The target, the double-stranded RNA-binding domain of Actinobacillus succinogenes ribonuclease 3: DPKTRLQEYLQGKRLALPAYNVTDIQGEAHCQTFTVECHVENLDRTFVGVAGSRRKAEQVAAEQILKVLDI

The starting antibody Fv: VH: QVQLVQSGAEVKKPGASVKVSCRASGYTFTDYGISWVRQAPGQGLEWMGWIYPNSGVSDYSQKLQGRVTMTTDTSTNTVYMELRTLQSDDTAVYYCARQLGVLQSSSDDYKTSVWGQGTTVTVSS VL: DVVMTQSPLSLPVTLGQPASISCRSSQSVLRPFGSPLLNWFQQGPGQSPRRLIYKVSNRASGVPDRFSGSGSGTDFTLKISRVEAEDVGVYYCMQAPVQYDTFGGGTKVEIK

Modelled complex:
Amino acid sequence: DPKTRLQEYLQGKRLALPAYNVTDIQGEAHCQTFTVECHVENLDRTFVGVAGSRRKAEQVAAEQILKVLDI
Amino acid sequence: QVQLVQSGAEVKKPGASVKVSCRASGYTFTDYGISWVRQAPGQGLEWMGWIYPNSGVSDYSQKLQGRVTMTTDTSTNTVYMELRTLQSDDTAVYYCARQLGVLQSSSDDYKTSVWGQGTTVTVSS
Amino acid sequence: DVVMTQSPLSLPVTLGQPASISCRSSQSVLRPFGSPLLNWFQQGPGQSPRRLIYKVSNRASGVPDRFSGSGSGTDFTLKISRVEAEDVGVYYCMQAPVQYDTFGGGTKVEIK
């Protein structure tokens, strides 16, 4: 789970936990698309995940950060 | 001393490509991302994209998607920006800049602004 | 996506007097944590840009106390408490919204 991996990495570095924020929700109640940004304290930009649920969008955003960190 | 040193000025014809280098020194190259920003004559700053040298992960502005590629060479602490299919409105000064923020917990000064000196690219027929 | 609008476009000032530059984003920054990722850059004549302010109000290393940033939501301000000759140049705001960094159009500060 990329969210758990990112959290464990940041805790190991004694950095703040990741902050997730829903920035957009599109579509009808049964077919929505969520846009989530994720921010980590040690980077000066956010990373975005888009998916059919908030949880999955958060996972996508976390995975982008894991790729940048190369972990 | 922390610095980014860019390759020299280029003159190109429309349709050609240009590849600008940006060599880092005085800090741990793989700890920071690098952004590229350009400035057409008399105009403001335009963000082009970023790359993280440690992983090679990059992203580009939507306007330039498909025409720009950023790469790194960690053995020489160098980032490259290649812009293809040049047009006259690509005439600009191209800057590399170190992002704030530290990928690793180092004692480096993450609050320090570090920009290359700029590379003038002129596209003329 | 996000448009950063600066005002004024040109700002003639008298040495020793204050200056104020506004930056407005087209999208509200919805962050329940910390300060927005709003930056200010300065570019002197013939020079590379340099970062002055990050996260709305934090000065970058080596930036004098006369520079301060403030704001929230969509509206942000850079202030120079006493303009000095070396402060001439163009000032840009930049926000790191959802996916892409976006610069404002710039504000040229001149001594009148």

The site ran from a strand surface (Ala19, Glu37, His39, Phe47, Val48), across the loop carrying Asp44 and Arg45, to a helix presenting Lys67 and Val68. Initially, heavy-chain CDR-H2 covered Phe47 and the helix, CDR-H3 followed the loop, and the light chain lay over the strands and reached both Asp44 and Arg45.

Numbering is sequential along each chain, and residues given without a chain are the target's unless they are under mutation. All structures and binding effects were computed by structure prediction, and none was measured. Each step was compared with the baseline, the best design up to that point.

With heavy-chain Val57→Trp + Leu100→His, predicted binding suffered. Trp57 rested against the target's Phe47 and Val68, where valine had met Lys67 and Val68. His100 stayed beside Asp44 but lacked leucine's backbone hydrogen bond to it. The pose shifted and heavy-chain Tyr52 left Phe47, perhaps crowded by the larger ring.

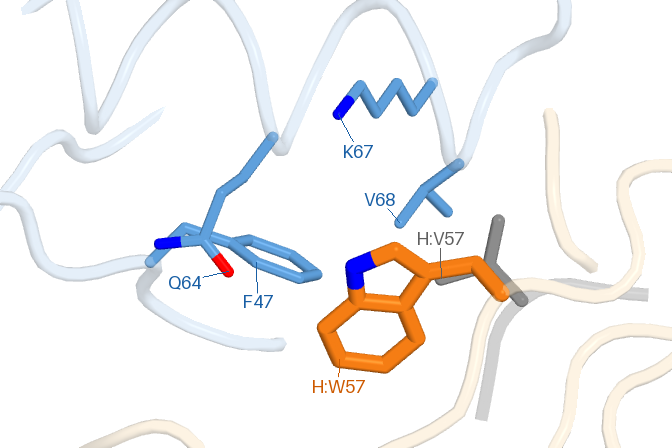
Heavy-chain Val57→Trp, old side chain gray and new one orange, with target Phe47, Gln64, Lys67 and Val68 in blue. Dashes in these pictures mark polar contacts in a single prediction; only those that persist from model to model count as bonds in the text.

Light-chain Leu30→Thr gave essentially no change in predicted binding. Leucine's backbone had hydrogen-bonded to the target's Asn21, whereas threonine made no consistent contact. That peripheral bond seemed dispensable, and the baseline stood.

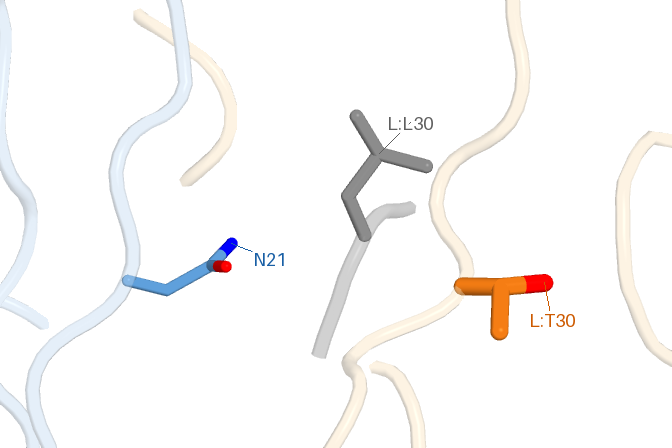
Light-chain Leu30→Thr beside target Asn21.

The heavy-chain Ser55→Ala + Gly101→Ala variant reduced modelled affinity. Without a hydroxyl, Ala55 lost the hydrogen bond to the target's Val68 backbone and leaned on Lys67 instead. Gly101 had only grazed Asn42, and alanine found no lasting partner. The pose moved and heavy-chain Val102 lost its bonds to Asn42, possibly because CDR-H3 needed glycine's flexibility.

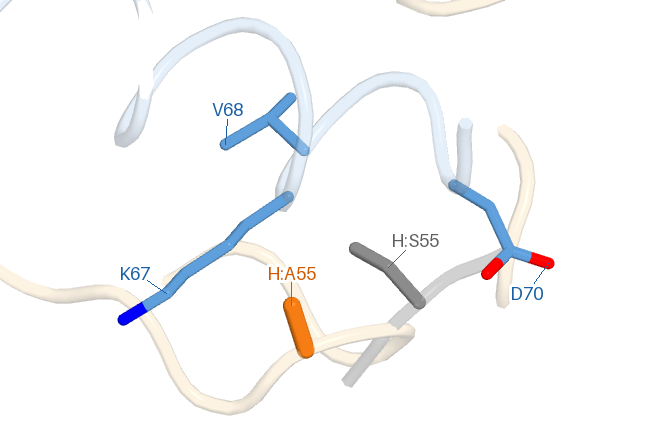
Heavy-chain Ser55→Ala near target Lys67, Val68 and Asp70.

Once light-chain Lys55→Arg + Asp101→Trp were present, the predicted hold loosened sharply. Arg55 hydrogen-bonded to the backbone of the target's Glu41, which lysine had only brushed. Trp101, however, gave up aspartate's salt bridge to Arg45, and the pose shifted. Heavy-chain Asp59 picked up Arg45, apparently without compensating.

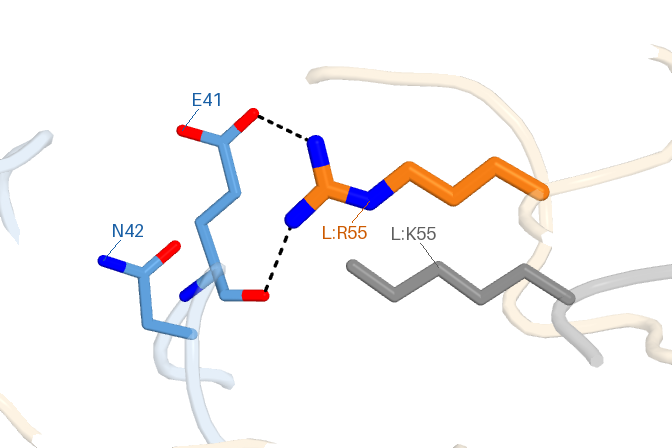
Light-chain Lys55→Arg beside target Glu41 and Asn42.

Computed binding declined with heavy-chain Ser55→Asn + Leu100→Met. Methionine reproduced leucine's contacts with the target's Asp44, while Asn55 bonded to the backbone of Lys67 rather than Val68. Heavy-chain Val57 also came off Val68, so a disturbed helix contact was a plausible cause, though neither mutation was tested alone.

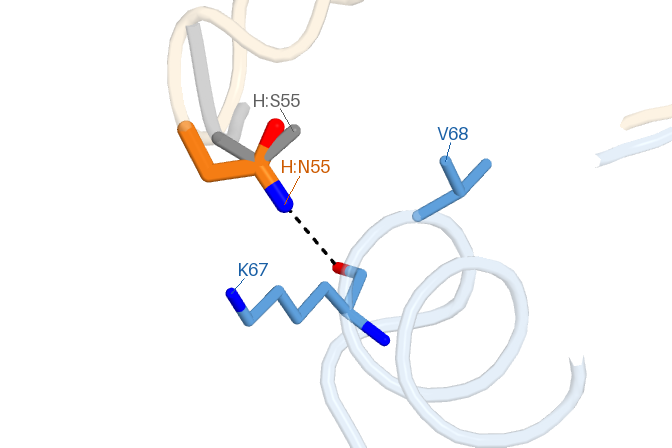
Heavy-chain Ser55→Asn near target Lys67 and Val68, with the old binder laid onto the new pose.

Light-chain Leu37→Arg + Asp101→Glu made a worse predicted binder. Glutamate preserved the salt bridge to the target's Arg45, but Arg37 only skimmed His39 and Arg45, where leucine had sat snugly. A positive charge beside Arg45 may have been unwelcome, or the longer acid may have displaced its neighbours.

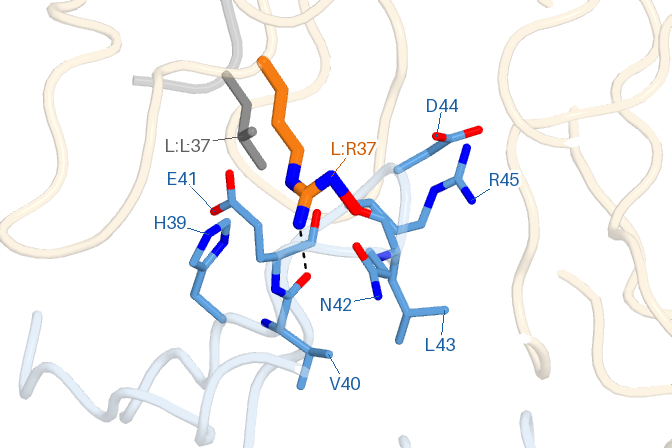
Light-chain Leu37→Arg along the target stretch from His39 to Arg45.

Heavy-chain Tyr52→Asp greatly reduced predicted affinity. Tyrosine had covered the target's Phe47 and Val68, and with aspartate the complex could no longer be placed reliably. This suggested that the hydrophobic patch anchored the binder and was poorly served by a small, charged side chain.

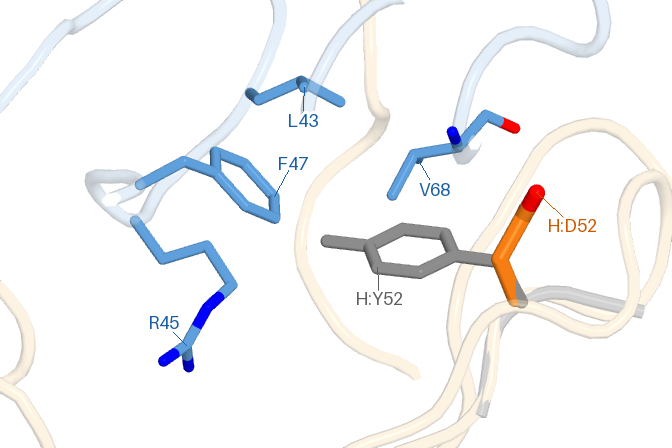
Heavy-chain Tyr52→Asp laid onto the earlier design's pose, with target Leu43, Arg45, Phe47 and Val68.

Given light-chain Phe33→His + Asp101→Arg, the modelled grip slackened severely. His33 kept phenylalanine's contact with the target's Ala19 and added a backbone hydrogen bond to Asn21. Arg101 replaced the salt bridge to Arg45 with a like charge, making it the likelier culprit. Heavy-chain Asp59 again paired with Arg45 without rescuing the design.

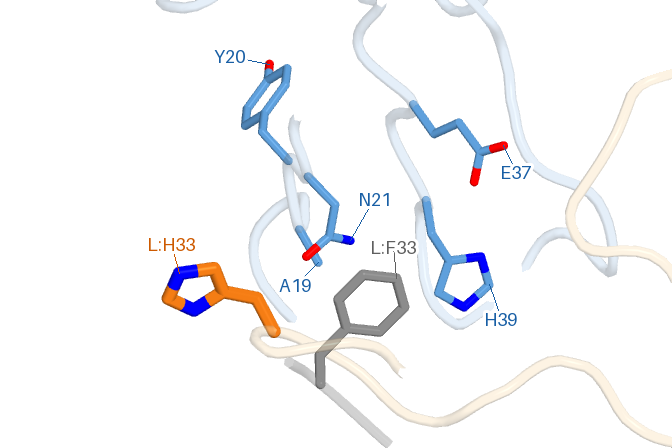
Light-chain Phe33→His among target Ala19, Tyr20, Asn21, Glu37 and His39.

For heavy-chain Gln99→Thr, predicted binding fell. Glutamine had lightly touched the target's Asp44 and Arg45, and threonine brushed only Asp44. Heavy-chain Tyr52 also lost Phe47. The faint local contacts explained little, though the branched side chain may have altered the base of CDR-H3.

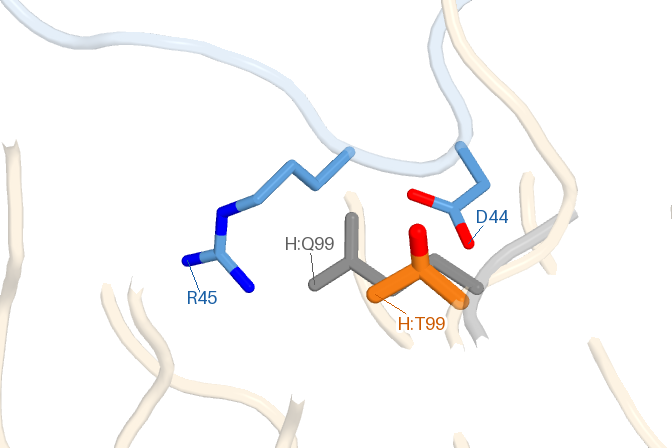
Heavy-chain Gln99→Thr near target Asp44 and Arg45.

Heavy-chain Gln99→Glu + light-chain Gln99→Arg gave a better predicted binder. Heavy-chain Glu99 turned a glancing contact into a salt bridge with the target's Arg45. Light-chain Arg99 stayed against Val48 but dropped the backbone hydrogen bond to Arg45. The pose shifted, bringing heavy-chain Val57 onto Phe47 and Gln64, and heavy-chain Ser55 from Val68 to Lys67. Charge pairing probably helped, but the two effects could not be separated. Both mutations entered the baseline.

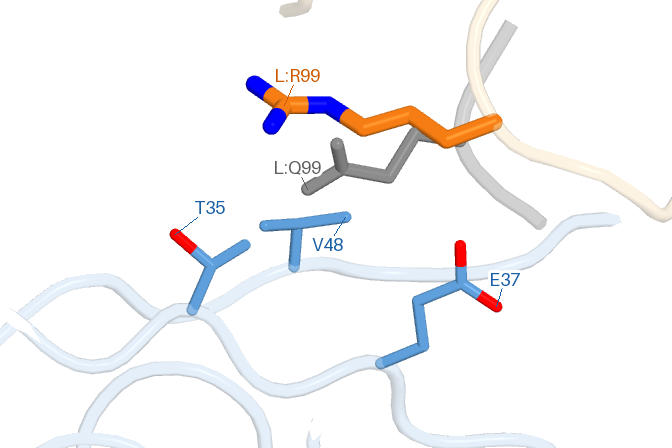
Light-chain Gln99→Arg with target Thr35, Glu37 and Val48, the old binder laid onto the new pose.

The heavy-chain Leu100→Tyr variant enhanced computed affinity. In the new pose leucine had scarcely reached the target's Asp44, whereas tyrosine lay against both Asp44 and Arg45. Heavy-chain Gln104 and Tyr110 also closed onto the loop. The broad ring plausibly filled space that leucine had left open, and it was carried forward.

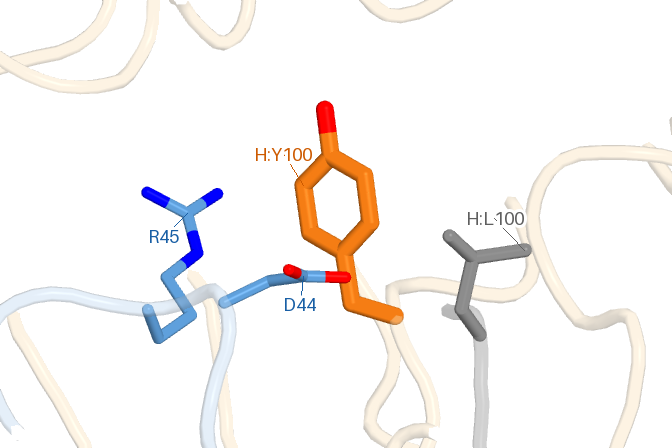
Heavy-chain Leu100→Tyr beside target Asp44 and Arg45.

With light-chain Lys55→Arg + Arg99→Val in place, the predicted hold weakened greatly. Arg55 kept the salt bridge that lysine now made with the target's Asp44 and added a bond to the Glu41 backbone. Val99 retained the Val48 contact and a backbone hydrogen bond to Glu37. These contacts did not explain the loss, but the pose moved and heavy-chain Val57 left Phe47 and Gln64.

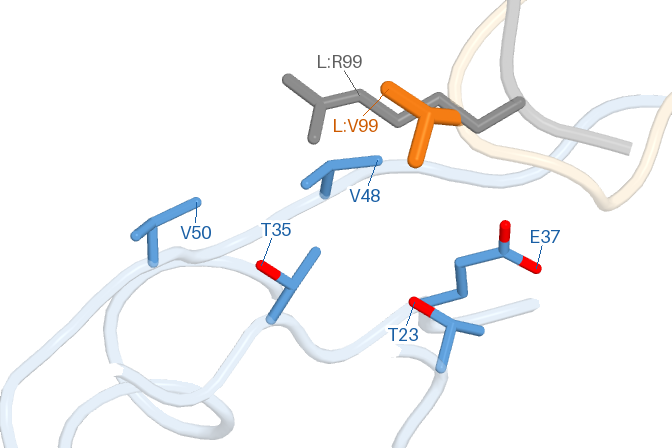
Light-chain Arg99→Val with target Thr23, Thr35, Glu37, Val48 and Val50.

Modelled binding suffered badly under heavy-chain Trp50→Gly + Tyr100→Val. Tryptophan had spanned the target's Arg45 and Phe47, and glycine held neither. Val100 only grazed Asp44 and no longer reached Arg45. Removing both rings presumably hollowed out the interface around that arginine.

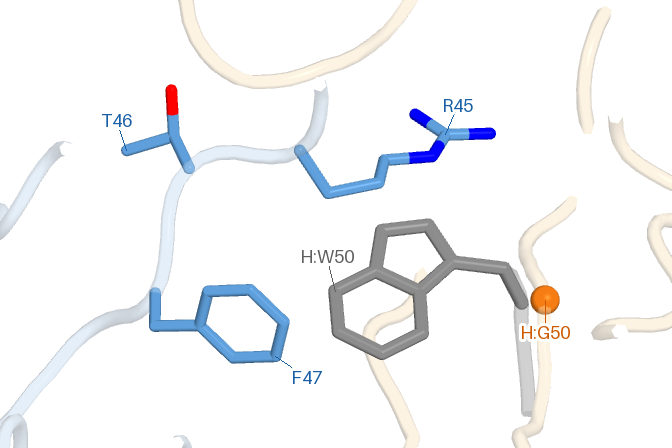
Heavy-chain Trp50→Gly beside target Arg45, Thr46 and Phe47.

Light-chain Arg31→Glu produced a much worse predicted binder. Originally paired with the target's Glu37, this arginine had since moved to form a salt bridge with Asp44 and hydrogen bonds to the Leu43 and Asp44 backbone. Glutamate could supply none of these and settled against His39. Heavy-chain Gln104 and Tyr110 also lost contact with Asp44, suggesting that Arg31 helped organise this region.

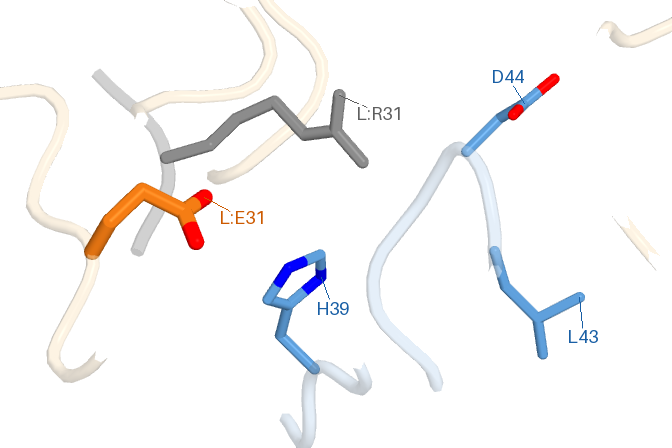
Light-chain Arg31→Glu near target His39, Leu43 and Asp44.

Heavy-chain Tyr52→His + light-chain Pro97→Leu lowered predicted affinity. Leu97 kept proline's backbone hydrogen bond to the target's Thr46 and added contact with His39. His52 reached only Val68, where tyrosine had also covered Arg45 and Phe47, and heavy-chain Asn54 lost its bond to the Val68 backbone. The smaller, more polar ring was the likelier cause.

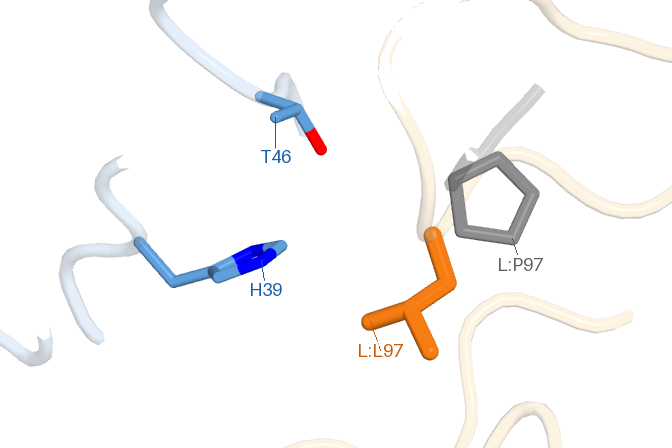
Light-chain Pro97→Leu beside target His39 and Thr46.

When heavy-chain Ser55→Ala + light-chain Phe33→Asn were introduced, the computed hold loosened. Alanine preserved serine's contact with the target's Lys67. Phe33 had been nestled among Ala16, Ala19, His39, Val40 and Glu41, whereas asparagine merely brushed His39. Vacating that partly hydrophobic surface probably accounted for the decline.

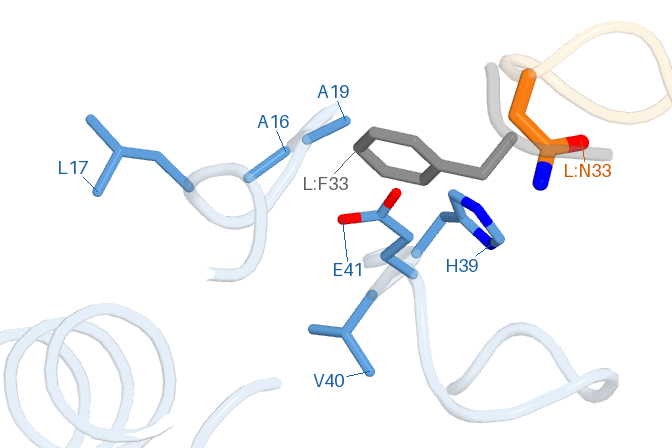
Light-chain Phe33→Asn among target Ala16, Leu17, Ala19, His39, Val40 and Glu41.

With heavy-chain Glu99→Ser + Asp109→Tyr, predicted binding improved. Serine exchanged the salt bridge to the target's Arg45 for a hydrogen bond, so a charge was evidently not essential there. Asp109 had sat close to the like-charged Asp44, while tyrosine made no steady contact. Relief of that repulsion may have driven the gain, although neither mutation was isolated. Both joined the baseline.

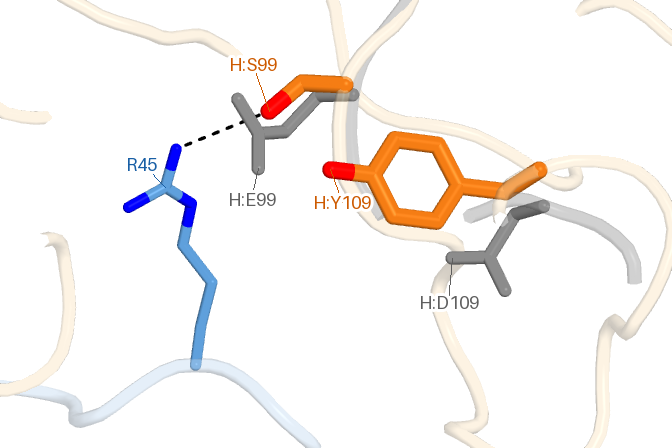
Heavy-chain Glu99→Ser + Asp109→Tyr, with target Arg45.

Heavy-chain Ser99→Arg + Val102→Thr yielded a far worse predicted binder. Arg99 lost serine's hydrogen bond to the target's Arg45 and brought a like charge into its vicinity. Thr102 gave up valine's hydrophobic contact with Val68, and heavy-chain Gln104 came away from Asn42 and Leu43. Either mutation could have been responsible.

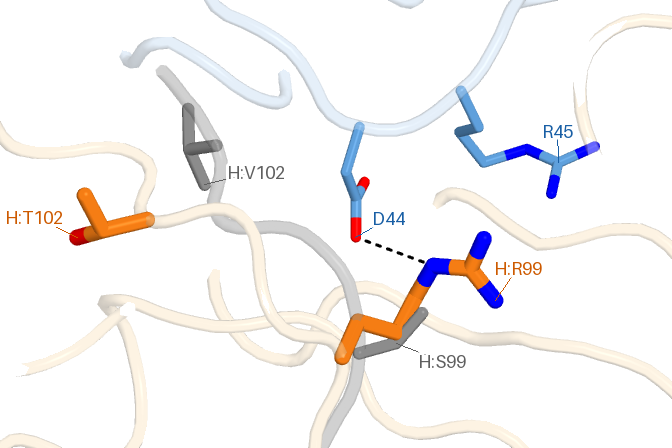
Heavy-chain Ser99→Arg + Val102→Thr with target Asp44 and Arg45, the old binder laid onto the new pose.

The best design carried heavy-chain Gln99→Ser + Leu100→Tyr + Asp109→Tyr and light-chain Gln99→Arg. It was predicted to bind far better than the start, with a confidently modelled interface.

Its sequence: VH: QVQLVQSGAEVKKPGASVKVSCRASGYTFTDYGISWVRQAPGQGLEWMGWIYPNSGVSDYSQKLQGRVTMTTDTSTNTVYMELRTLQSDDTAVYYCARSYGVLQSSSDYYKTSVWGQGTTVTVSS VL: DVVMTQSPLSLPVTLGQPASISCRSSQSVLRPFGSPLLNWFQQGPGQSPRRLIYKVSNRASGVPDRFSGSGSGTDFTLKISRVEAEDVGVYYCMQAPVRYDTFGGGTKVEIK

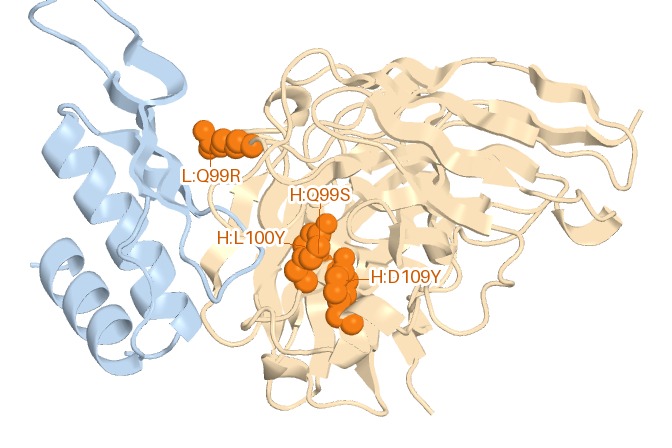
The whole final complex, target pale blue and binder pale orange, with side chains that differ from the start as orange spheres.

The predictions favored a binder that met each of the target's adjacent charges on its own terms. Asp44 was best served by positive partners, light-chain Arg31 and Lys55, with no acid at heavy-chain 109. Arg45 was best served by light-chain Asp101, a hydrogen-bond acceptor that reached it from heavy-chain 99, and the rings of heavy-chain Trp50, Tyr52 and Tyr100. On either side, they favored hydrophobic cover: heavy-chain Trp50, Tyr52, Val57 and Val102 over Phe47 and Val68, and light-chain Phe33 over Ala19 and His39. Light-chain Arg99 at Val48 was worth retaining, while light-chain 30 tolerated threonine.

The predictions argued against like charges near Asp44 or Arg45, and against shrinking the aromatic side chains or making them more polar. The clearest evidence came from the single mutations at heavy-chain 52 and 100 and light-chain 31, with the other preferences resting mostly on paired changes. Even conservative swaps deserved caution, since both variants containing light-chain Lys55→Arg shifted the pose and lost much predicted affinity despite an added hydrogen bond.